# Mutating an antibody Fv against the molybdopterin synthase sulfur carrier subunit

The target was the bacterial molybdopterin synthase sulfur carrier subunit: MDVLYFAWVRERIGLPKERIETTAATVAELVEELKAREERYEAAFADLSALRVAVDQELTDFDAPLAGVREVAFFPPMTGG

The starting Fv was: VH: QVQLQESGPGLVKPSETLSLTCTVSGFSIDDDFWHWVRQAPGKGLEWLGVILNEKYAFYNTPFTSRLTISVDTSKNQFSLKLSSVTAADTAVYYCARGGDDGEDHWGQGTLVTVSS VL: EIVLTQSPDFQSVTPKEKVTITCRASQSVDDYLHWYQQKPDQSPKLLIKHVSTLESGIPSRFSGSGSGTDFTLTINSLEAEDAATYYCQQSYGGYITFGQGTKLEIK

Predicted starting complex, target first:
Amino acid sequence: MDVLYFAWVRERIGLPKERIETTAATVAELVEELKAREERYEAAFADLSALRVAVDQELTDFDAPLAGVREVAFFPPMTGG
Amino acid sequence: QVQLQESGPGLVKPSETLSLTCTVSGFSIDDDFWHWVRQAPGKGLEWLGVILNEKYAFYNTPFTSRLTISVDTSKNQFSLKLSSVTAADTAVYYCARGGDDGEDHWGQGTLVTVSS
Amino acid sequence: EIVLTQSPDFQSVTPKEKVTITCRASQSVDDYLHWYQQKPDQSPKLLIKHVSTLESGIPSRFSGSGSGTDFTLTINSLEAEDAATYYCQQSYGGYITFGQGTKLEIK
Repeated sequence: MDVLYFAWVRERIGLPKERIETTAATVAELVEELKAREERYEAAFADLSALRVAVDQELTDFDAPLAGVREVAFFPPMTGG
Repeated sequence: QVQLQESGPGLVKPSETLSLTCTVSGFSIDDDFWHWVRQAPGKGLEWLGVILNEKYAFYNTPFTSRLTISVDTSKNQFSLKLSSVTAADTAVYYCARGGDDGEDHWGQGTLVTVSS
Repeated sequence: EIVLTQSPDFQSVTPKEKVTITCRASQSVDDYLHWYQQKPDQSPKLLIKHVSTLESGIPSRFSGSGSGTDFTLTINSLEAEDAATYYCQQSYGGYITFGQGTKLEIK
């Protein structure tokens, strides 16, 4: 699946987008996989209350299922610079 | 300095499409969150939606069937189209820039009147 | 939907008085609560972000407090130029909502 990063999440990860192969069942499990990769991912995902997620362009929560999902996007709440 | 300016027709006939453009200067439109907010005469502020890029737009629930927000990065502009308008859509329309700190930069607003 | 209810809807105030406006959220918005001022025929202007942080250029007579569901905007010595409508706004949920507004007028 594709994983997209916006705003300060993109700046901390250092990429706007990447292709991820995963067996995670939910967004929360995917986040734990990402956090285990490198310190920049752990830093970006340290506080999920500061993040929002869309699954296949639909705004949702971190317990959303990933079966059949083509892309996931992470961004801060819809305000901030 | 970031500046936002609404433009478009001030008068729209019922059942037609309201179309507005926000021109952004002093900041690249593909680096933040771009909102439309409206205010009916004598009423409060109503959030319409936000766009992050050409694929990611989110709309307030009452507007999901009628509202489209789009971006033109070559012109550094984002736009609003609201279809099937009625007199209830008469309002001042604002564009705004904002992330998680609230809407920090606002346009001056443009009045759109829906009338026969 | 997160509903924000402001109180009062309207207040007529005398200069130099302390003014308090409240905002109550229908569910916790953590600290994603902001305050705007809107003068007649003007765009809204951000006053306070994240409950208590004054935006640059905002006079120190404005302050904010609260957490979770109960928030307060305070004007500690009202000036005539503060006659305006004040809105709280949450950015915690997936969708943004505003309070219904509080109009302040000068006696």

The site combined a β-sheet face, including target F6, A54, E71, A73 and F75, with nearby loops and the C-terminal tail, P76 to G81. Heavy-chain CDR-H2 covered the sheet, while CDR-H1, CDR-H3 and the light chain gathered around the tail. Residues are numbered sequentially along each chain, not by an antibody scheme.

Nothing was measured: all structures and effects on binding were a model's predictions. Each variant was compared with the baseline, the best design up to that point.

## 1. Heavy-chain Y56S

Heavy-chain Y56 lay against target F6, A54, Q57, E71 and A73 and hydrogen-bonded to E71. Serine was predicted to be severely damaging, and no reliable complex emerged. Its short side chain probably could not cover the sheet as the ring had.

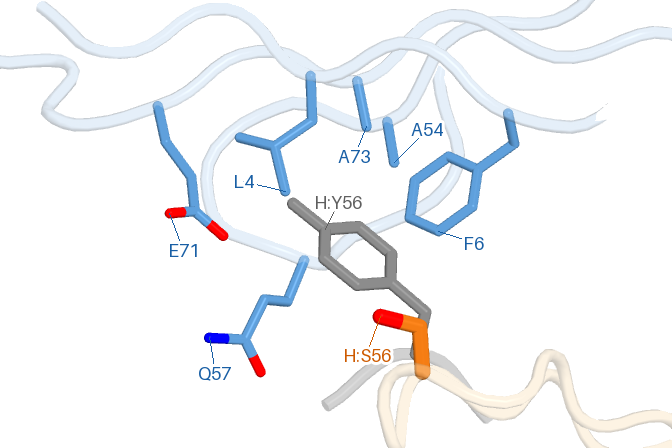
Heavy-chain Y56S, superposed on the baseline pose, with the old side chain gray, the new one orange and target F6, Q57, E71 and their neighbors blue. Throughout, dashed lines are the polar contacts of just the one model drawn; a bond that most other predictions lack is treated as absent in the text.

## 2. Heavy-chain D31Y, H35D and F58Y

In the heavy chain, D31 formed a salt bridge with target R10, H35 hydrogen-bonded to the target M78 backbone, and F58 touched target L59, F75 and M78. The variant ranked lower.

Y31 gained contacts around target F6 and A7 but gave up the salt bridge, D35 only grazed target T79, and Y58 lost target L59. The lost polar interactions may have outweighed the gains, though no mutation was tested alone.

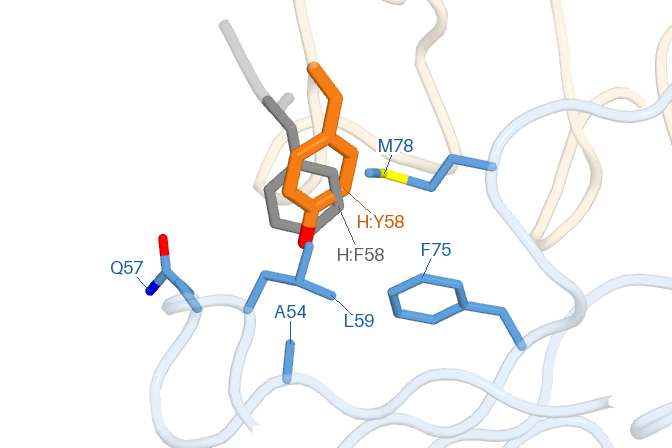
Heavy-chain F58Y beside target L59, F75 and M78.

## 3. Heavy-chain F33G and E103T, light-chain I96Q

Heavy-chain F33 rested on target F75, P76 and M78. Light-chain I96 leaned on target T79, which heavy-chain E103 just brushed. This combination ranked far lower and could not be placed with confidence. Removing the ring where sheet met tail was a plausible cause, but not an isolated one.

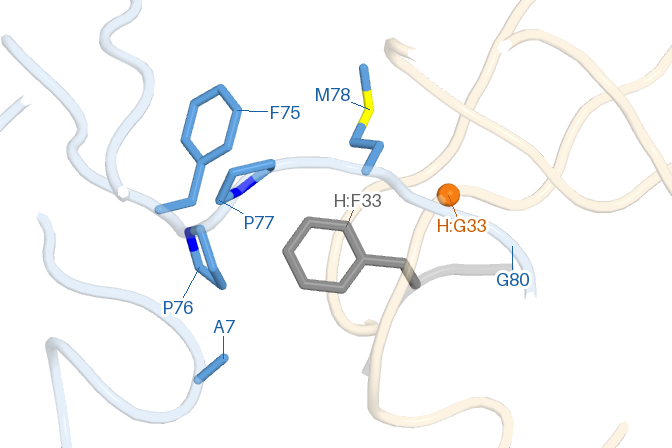
Heavy-chain F33G with target F75, P76 and M78.

## 4. Heavy-chain E103P, light-chain Y32Q and Y92Q

Light-chain Y32 sat against target P77, and the light-chain Y92 backbone hydrogen-bonded to target R52; heavy-chain E103 was peripheral. The mutations were predicted to be highly damaging, leaving the binding mode uncertain. Proline may have distorted CDR-H3, or the glutamines may have supplied too little nonpolar surface.

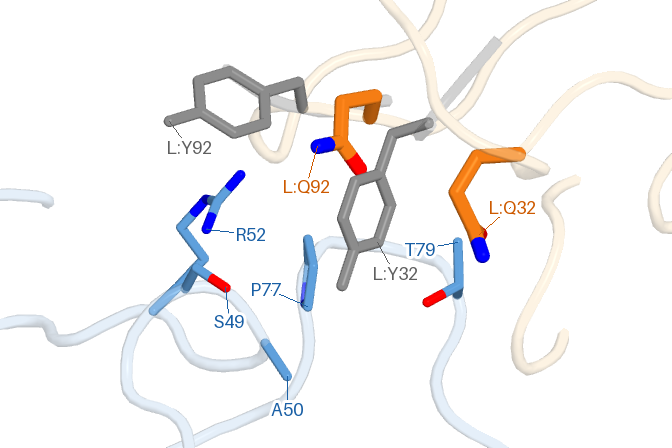
Light-chain Y32Q and Y92Q near target R52 and P77.

## 5. Heavy-chain G99S and G102D, light-chain Y32M

The heavy-chain G99 backbone hydrogen-bonded to target T79 and G80, which heavy-chain G102 skimmed, while light-chain Y32 covered target P77. The set was predicted to be tolerated, ranking about level, and the baseline stayed.

S99 kept only the T79 bond, D102 made no lasting contact, and new packing on the tail appeared elsewhere, perhaps compensating. M32 still met P77, suggesting that this contact did not require a ring.

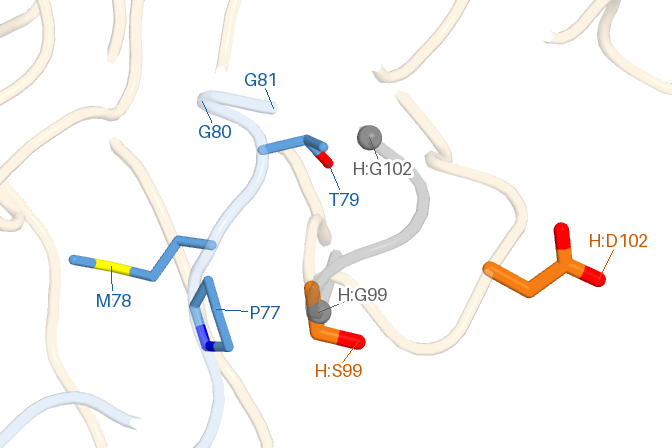
Heavy-chain G99S and G102D along target P77 to G81.

## 6. Light-chain G93S

Light-chain G93, in CDR-L3, had no persistent contact with the target. Serine left the ranking essentially unchanged and was not retained. It also stayed clear of the target, which probably explained the tolerance; contacts gained elsewhere with target P76 and G80 brought no evident benefit.

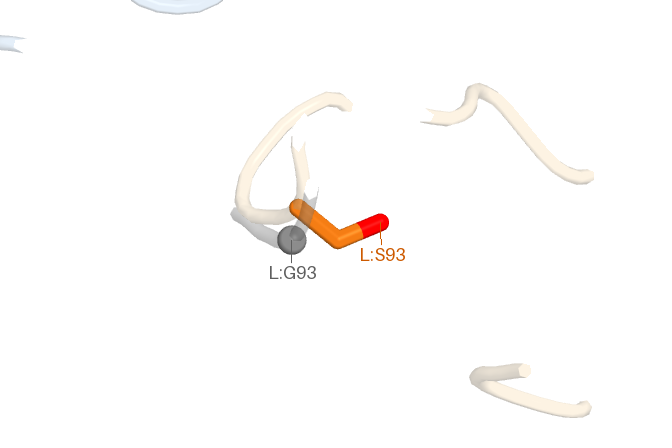
Light-chain G93S, with no target residue near enough to draw.

## 7. Heavy-chain N53L, F58A and D101L

Heavy-chain N53 touched target F6, heavy-chain F58 spanned target L59, F75 and M78, and heavy-chain D101 lightly met the tail. The variant fell far below the baseline, with no dependable pose. Alanine would have left that hydrophobic patch uncovered, although either leucine could have contributed.

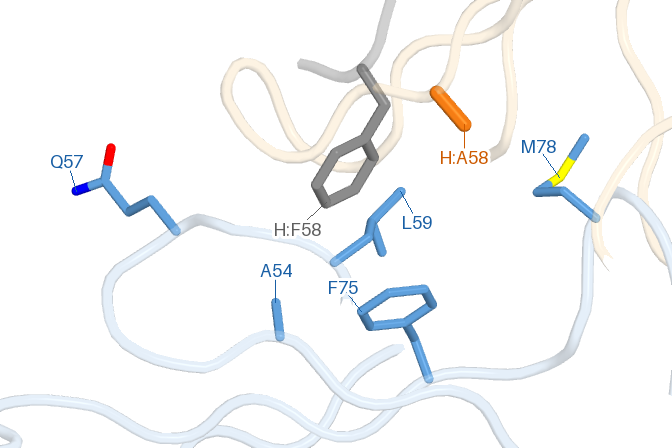
Heavy-chain F58A facing target L59, F75 and M78.

## 8. Heavy-chain L52E and G98A, light-chain D30E

Heavy-chain L52 nestled against target F6 and F75, heavy-chain G98 grazed the tail, and light-chain D30 had no stable partner. Severe damage was predicted, and the model could not settle on a complex. Burying a carboxylate against phenylalanines was a likely cost, inseparable here from the other mutations.

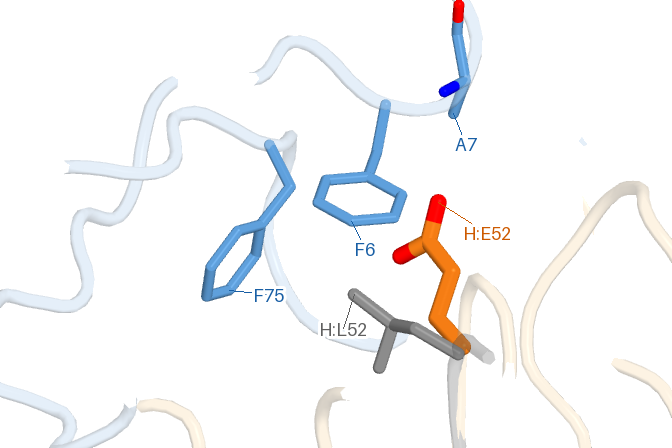
Heavy-chain L52E, superposed on the baseline pose, with target F6, A7 and F75.

## 9. Heavy-chain L52F and D100Y, light-chain Y32L

These mutations altered heavy-chain L52 on the target's phenylalanines, light-chain Y32 on target P77, and heavy-chain D100, whose backbone hydrogen-bonded to target T79. The result ranked far lower. Without a trustworthy structure, crowding by the new rings was only a possibility.

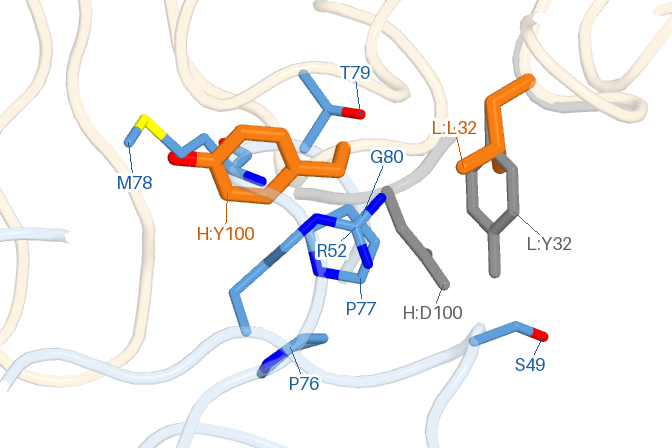
Heavy-chain D100Y and light-chain Y32L, superposed on the baseline pose, near target P76 to G80.

## 10. Heavy-chain F58I, G99F and D100L

Heavy-chain F58 covered the patch around target M78, while heavy-chain G99 and D100 held the tail through their backbones. Replacing them was predicted to be strongly damaging, and no credible pose remained. Bulky side chains may have obstructed the tail's path, and isoleucine may have substituted poorly for a flat ring.

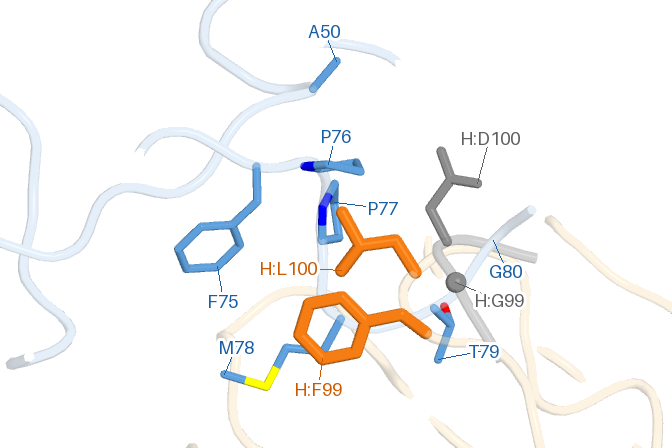
Heavy-chain G99F and D100L, superposed on the baseline pose, beside target F75 to G80.

## 11. Heavy-chain Y56F

This mutation removed only the hydroxyl of heavy-chain Y56, the sheet-covering residue that hydrogen-bonded to target E71. It ranked lower.

F56 still lay on target F6, Q57, E71 and A73 and reached L4, but the hydrogen bond and the A54 contact were gone. Alongside the larger drop with serine, this suggested that ring and hydroxyl both mattered.

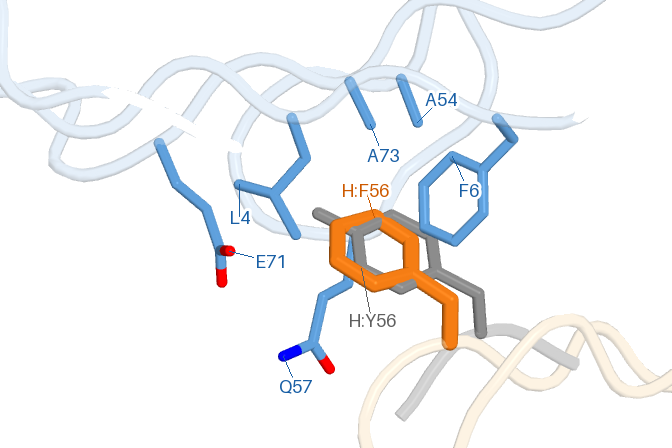
Heavy-chain Y56F among target L4, F6, Q57 and E71.

## 12. Heavy-chain L52D, D100H and D101Y

Heavy-chain L52 contacted target F6 and F75, the heavy-chain D100 backbone bonded to target T79, and heavy-chain D101 skirted the tail. The variant ranked far lower, its placement unresolved. As in variant 8, an acid facing aromatic rings was suspect, though the larger CDR-H3 residues could also have interfered.

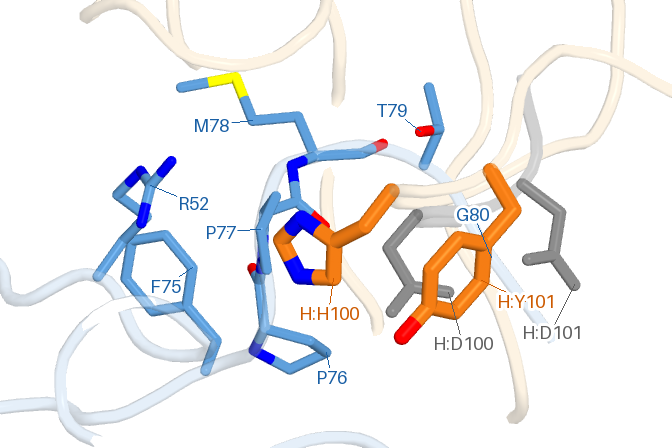
Heavy-chain D100H and D101Y, superposed on the baseline pose, with target R52 and F75 to G80.

## 13. Heavy-chain D32G, N53S and D104T

Heavy-chain N53 touched target F6, whereas heavy-chain D32 and D104 had no consistent target contact. Together the mutations were predicted to be advantageous, and this became the baseline.

S53 kept the F6 contact, G32 remained unengaged, and T104 reached target G81, whose backbone gained a hydrogen bond from light-chain Y36. Heavy-chain Y56 added target L4, while heavy-chain F33 lost target F75. Removing an aspartate near the negatively charged C-terminus may have helped, but the credit belonged to the set.

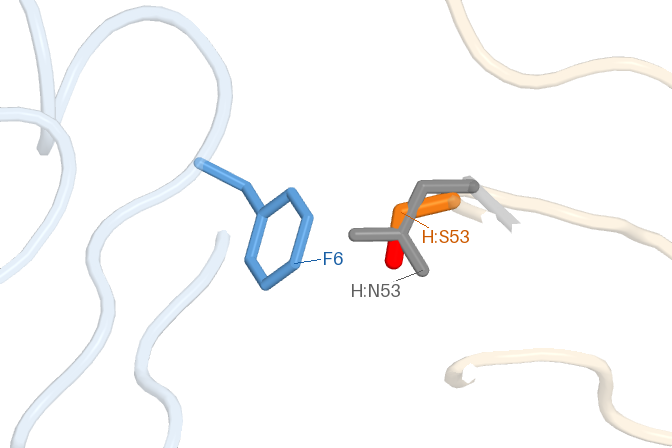
Heavy-chain N53S next to target F6.

## 14. Light-chain S91I, Y92W and G94M

In this baseline, light-chain S91 brushed target P77 to T79, light-chain G94 grazed target L59 and M78, and the light-chain Y92 backbone bonded to target R52. Enlarging them was predicted to be damaging, and the baseline stood.

I91 pressed on target M78 and T79, W92 added target S49, and M94 met target L59. However, the bond from light-chain Y36 to target G81 disappeared, so the extra bulk may have shifted the tail.

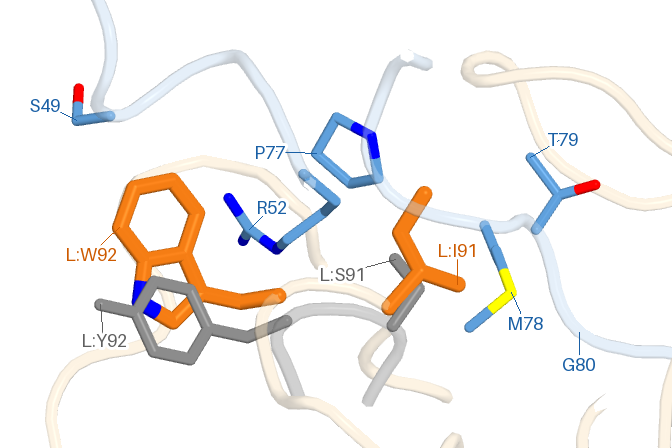
Light-chain S91I and Y92W with target S49, R52, M78 and T79.

## 15. Light-chain I96N

Light-chain I96 now lay against target G80. With asparagine the design ranked higher, and the mutation was carried forward.

N96 hydrogen-bonded to the target M78 backbone, and light-chain Q89 gained a bond to the target G80 backbone. An extended tail exposes its peptide groups, which an amide probably satisfied better than a hydrocarbon could.

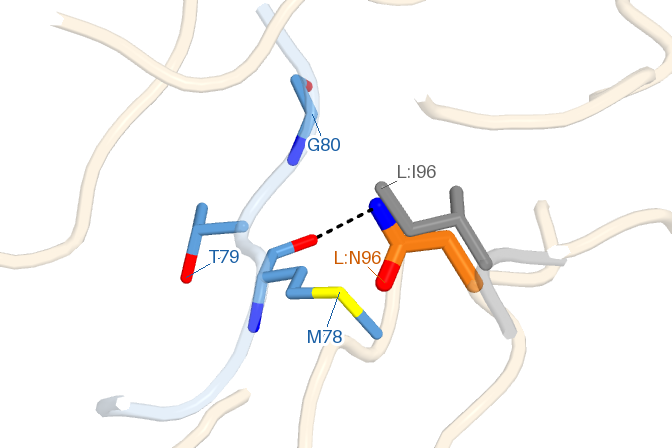
Light-chain I96N beside target M78, T79 and G80.

## 16. Heavy-chain G99D, light-chain D31I and G93S

Heavy-chain G99 shared a backbone hydrogen bond with target T79; light-chain D31 and G93 lacked stable contacts. The combination ranked higher and was kept.

D99 only brushed T79, S93 grazed target L59, and I31 stayed unengaged. Elsewhere, heavy-chain W47 bonded to the target G81 backbone, and heavy-chain D100 reached target A7 and the W8 backbone, while some packing on target E71, G80 and G81 was lost. A rearrangement of CDR-H3 may have been responsible, since the mutated residues' own contacts did not explain the gain.

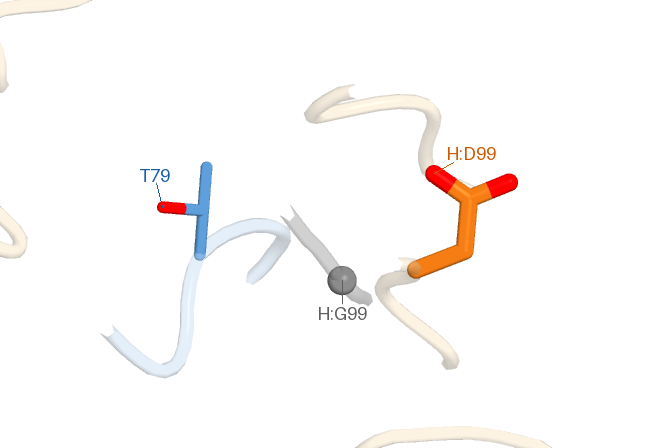
Heavy-chain G99D near target T79.

## What the target wanted from a binder

Variant 16 was the best design, ranking far higher than the start with a confidently predicted interface. It carried heavy-chain D32G, N53S, G99D and D104T, and light-chain D31I, G93S and I96N.

Its sequence was: VH: QVQLQESGPGLVKPSETLSLTCTVSGFSIDDGFWHWVRQAPGKGLEWLGVILSEKYAFYNTPFTSRLTISVDTSKNQFSLKLSSVTAADTAVYYCARGDDDGETHWGQGTLVTVSS VL: EIVLTQSPDFQSVTPKEKVTITCRASQSVDIYLHWYQQKPDQSPKLLIKHVSTLESGIPSRFSGSGSGTDFTLTINSLEAEDAATYYCQQSYSGYNTFGQGTKLEIK

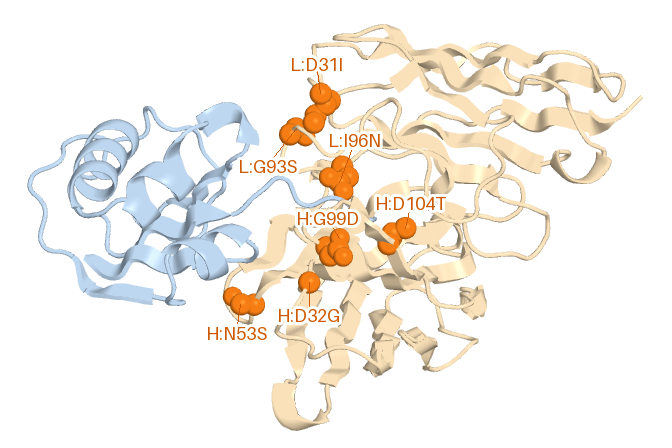
The final complex, with the target pale blue, the binder pale orange and side chains that differ from the start as orange spheres.

On the sheet and around target M78, the predictions favored hydrophobic cover from heavy-chain F33, V50, L52 and F58, plus a tyrosine at heavy-chain 56 that also hydrogen-bonded to target E71. Of these, only Y56 was probed alone.

Along the tail, they favored polar partners for the target backbone, most clearly light-chain N96, joined in the final model by light-chain Q89 and heavy-chain H35, W47 and T104. Light-chain S91 hydrogen-bonded to target T79, and light-chain Y32 supplied nonpolar surface for target P77.

The predictions disfavored variants that stripped the heavy-chain rings, put acid at heavy-chain 52, or loaded CDR-H3 or CDR-L3 with bulky residues, although most of that evidence came from combined mutations.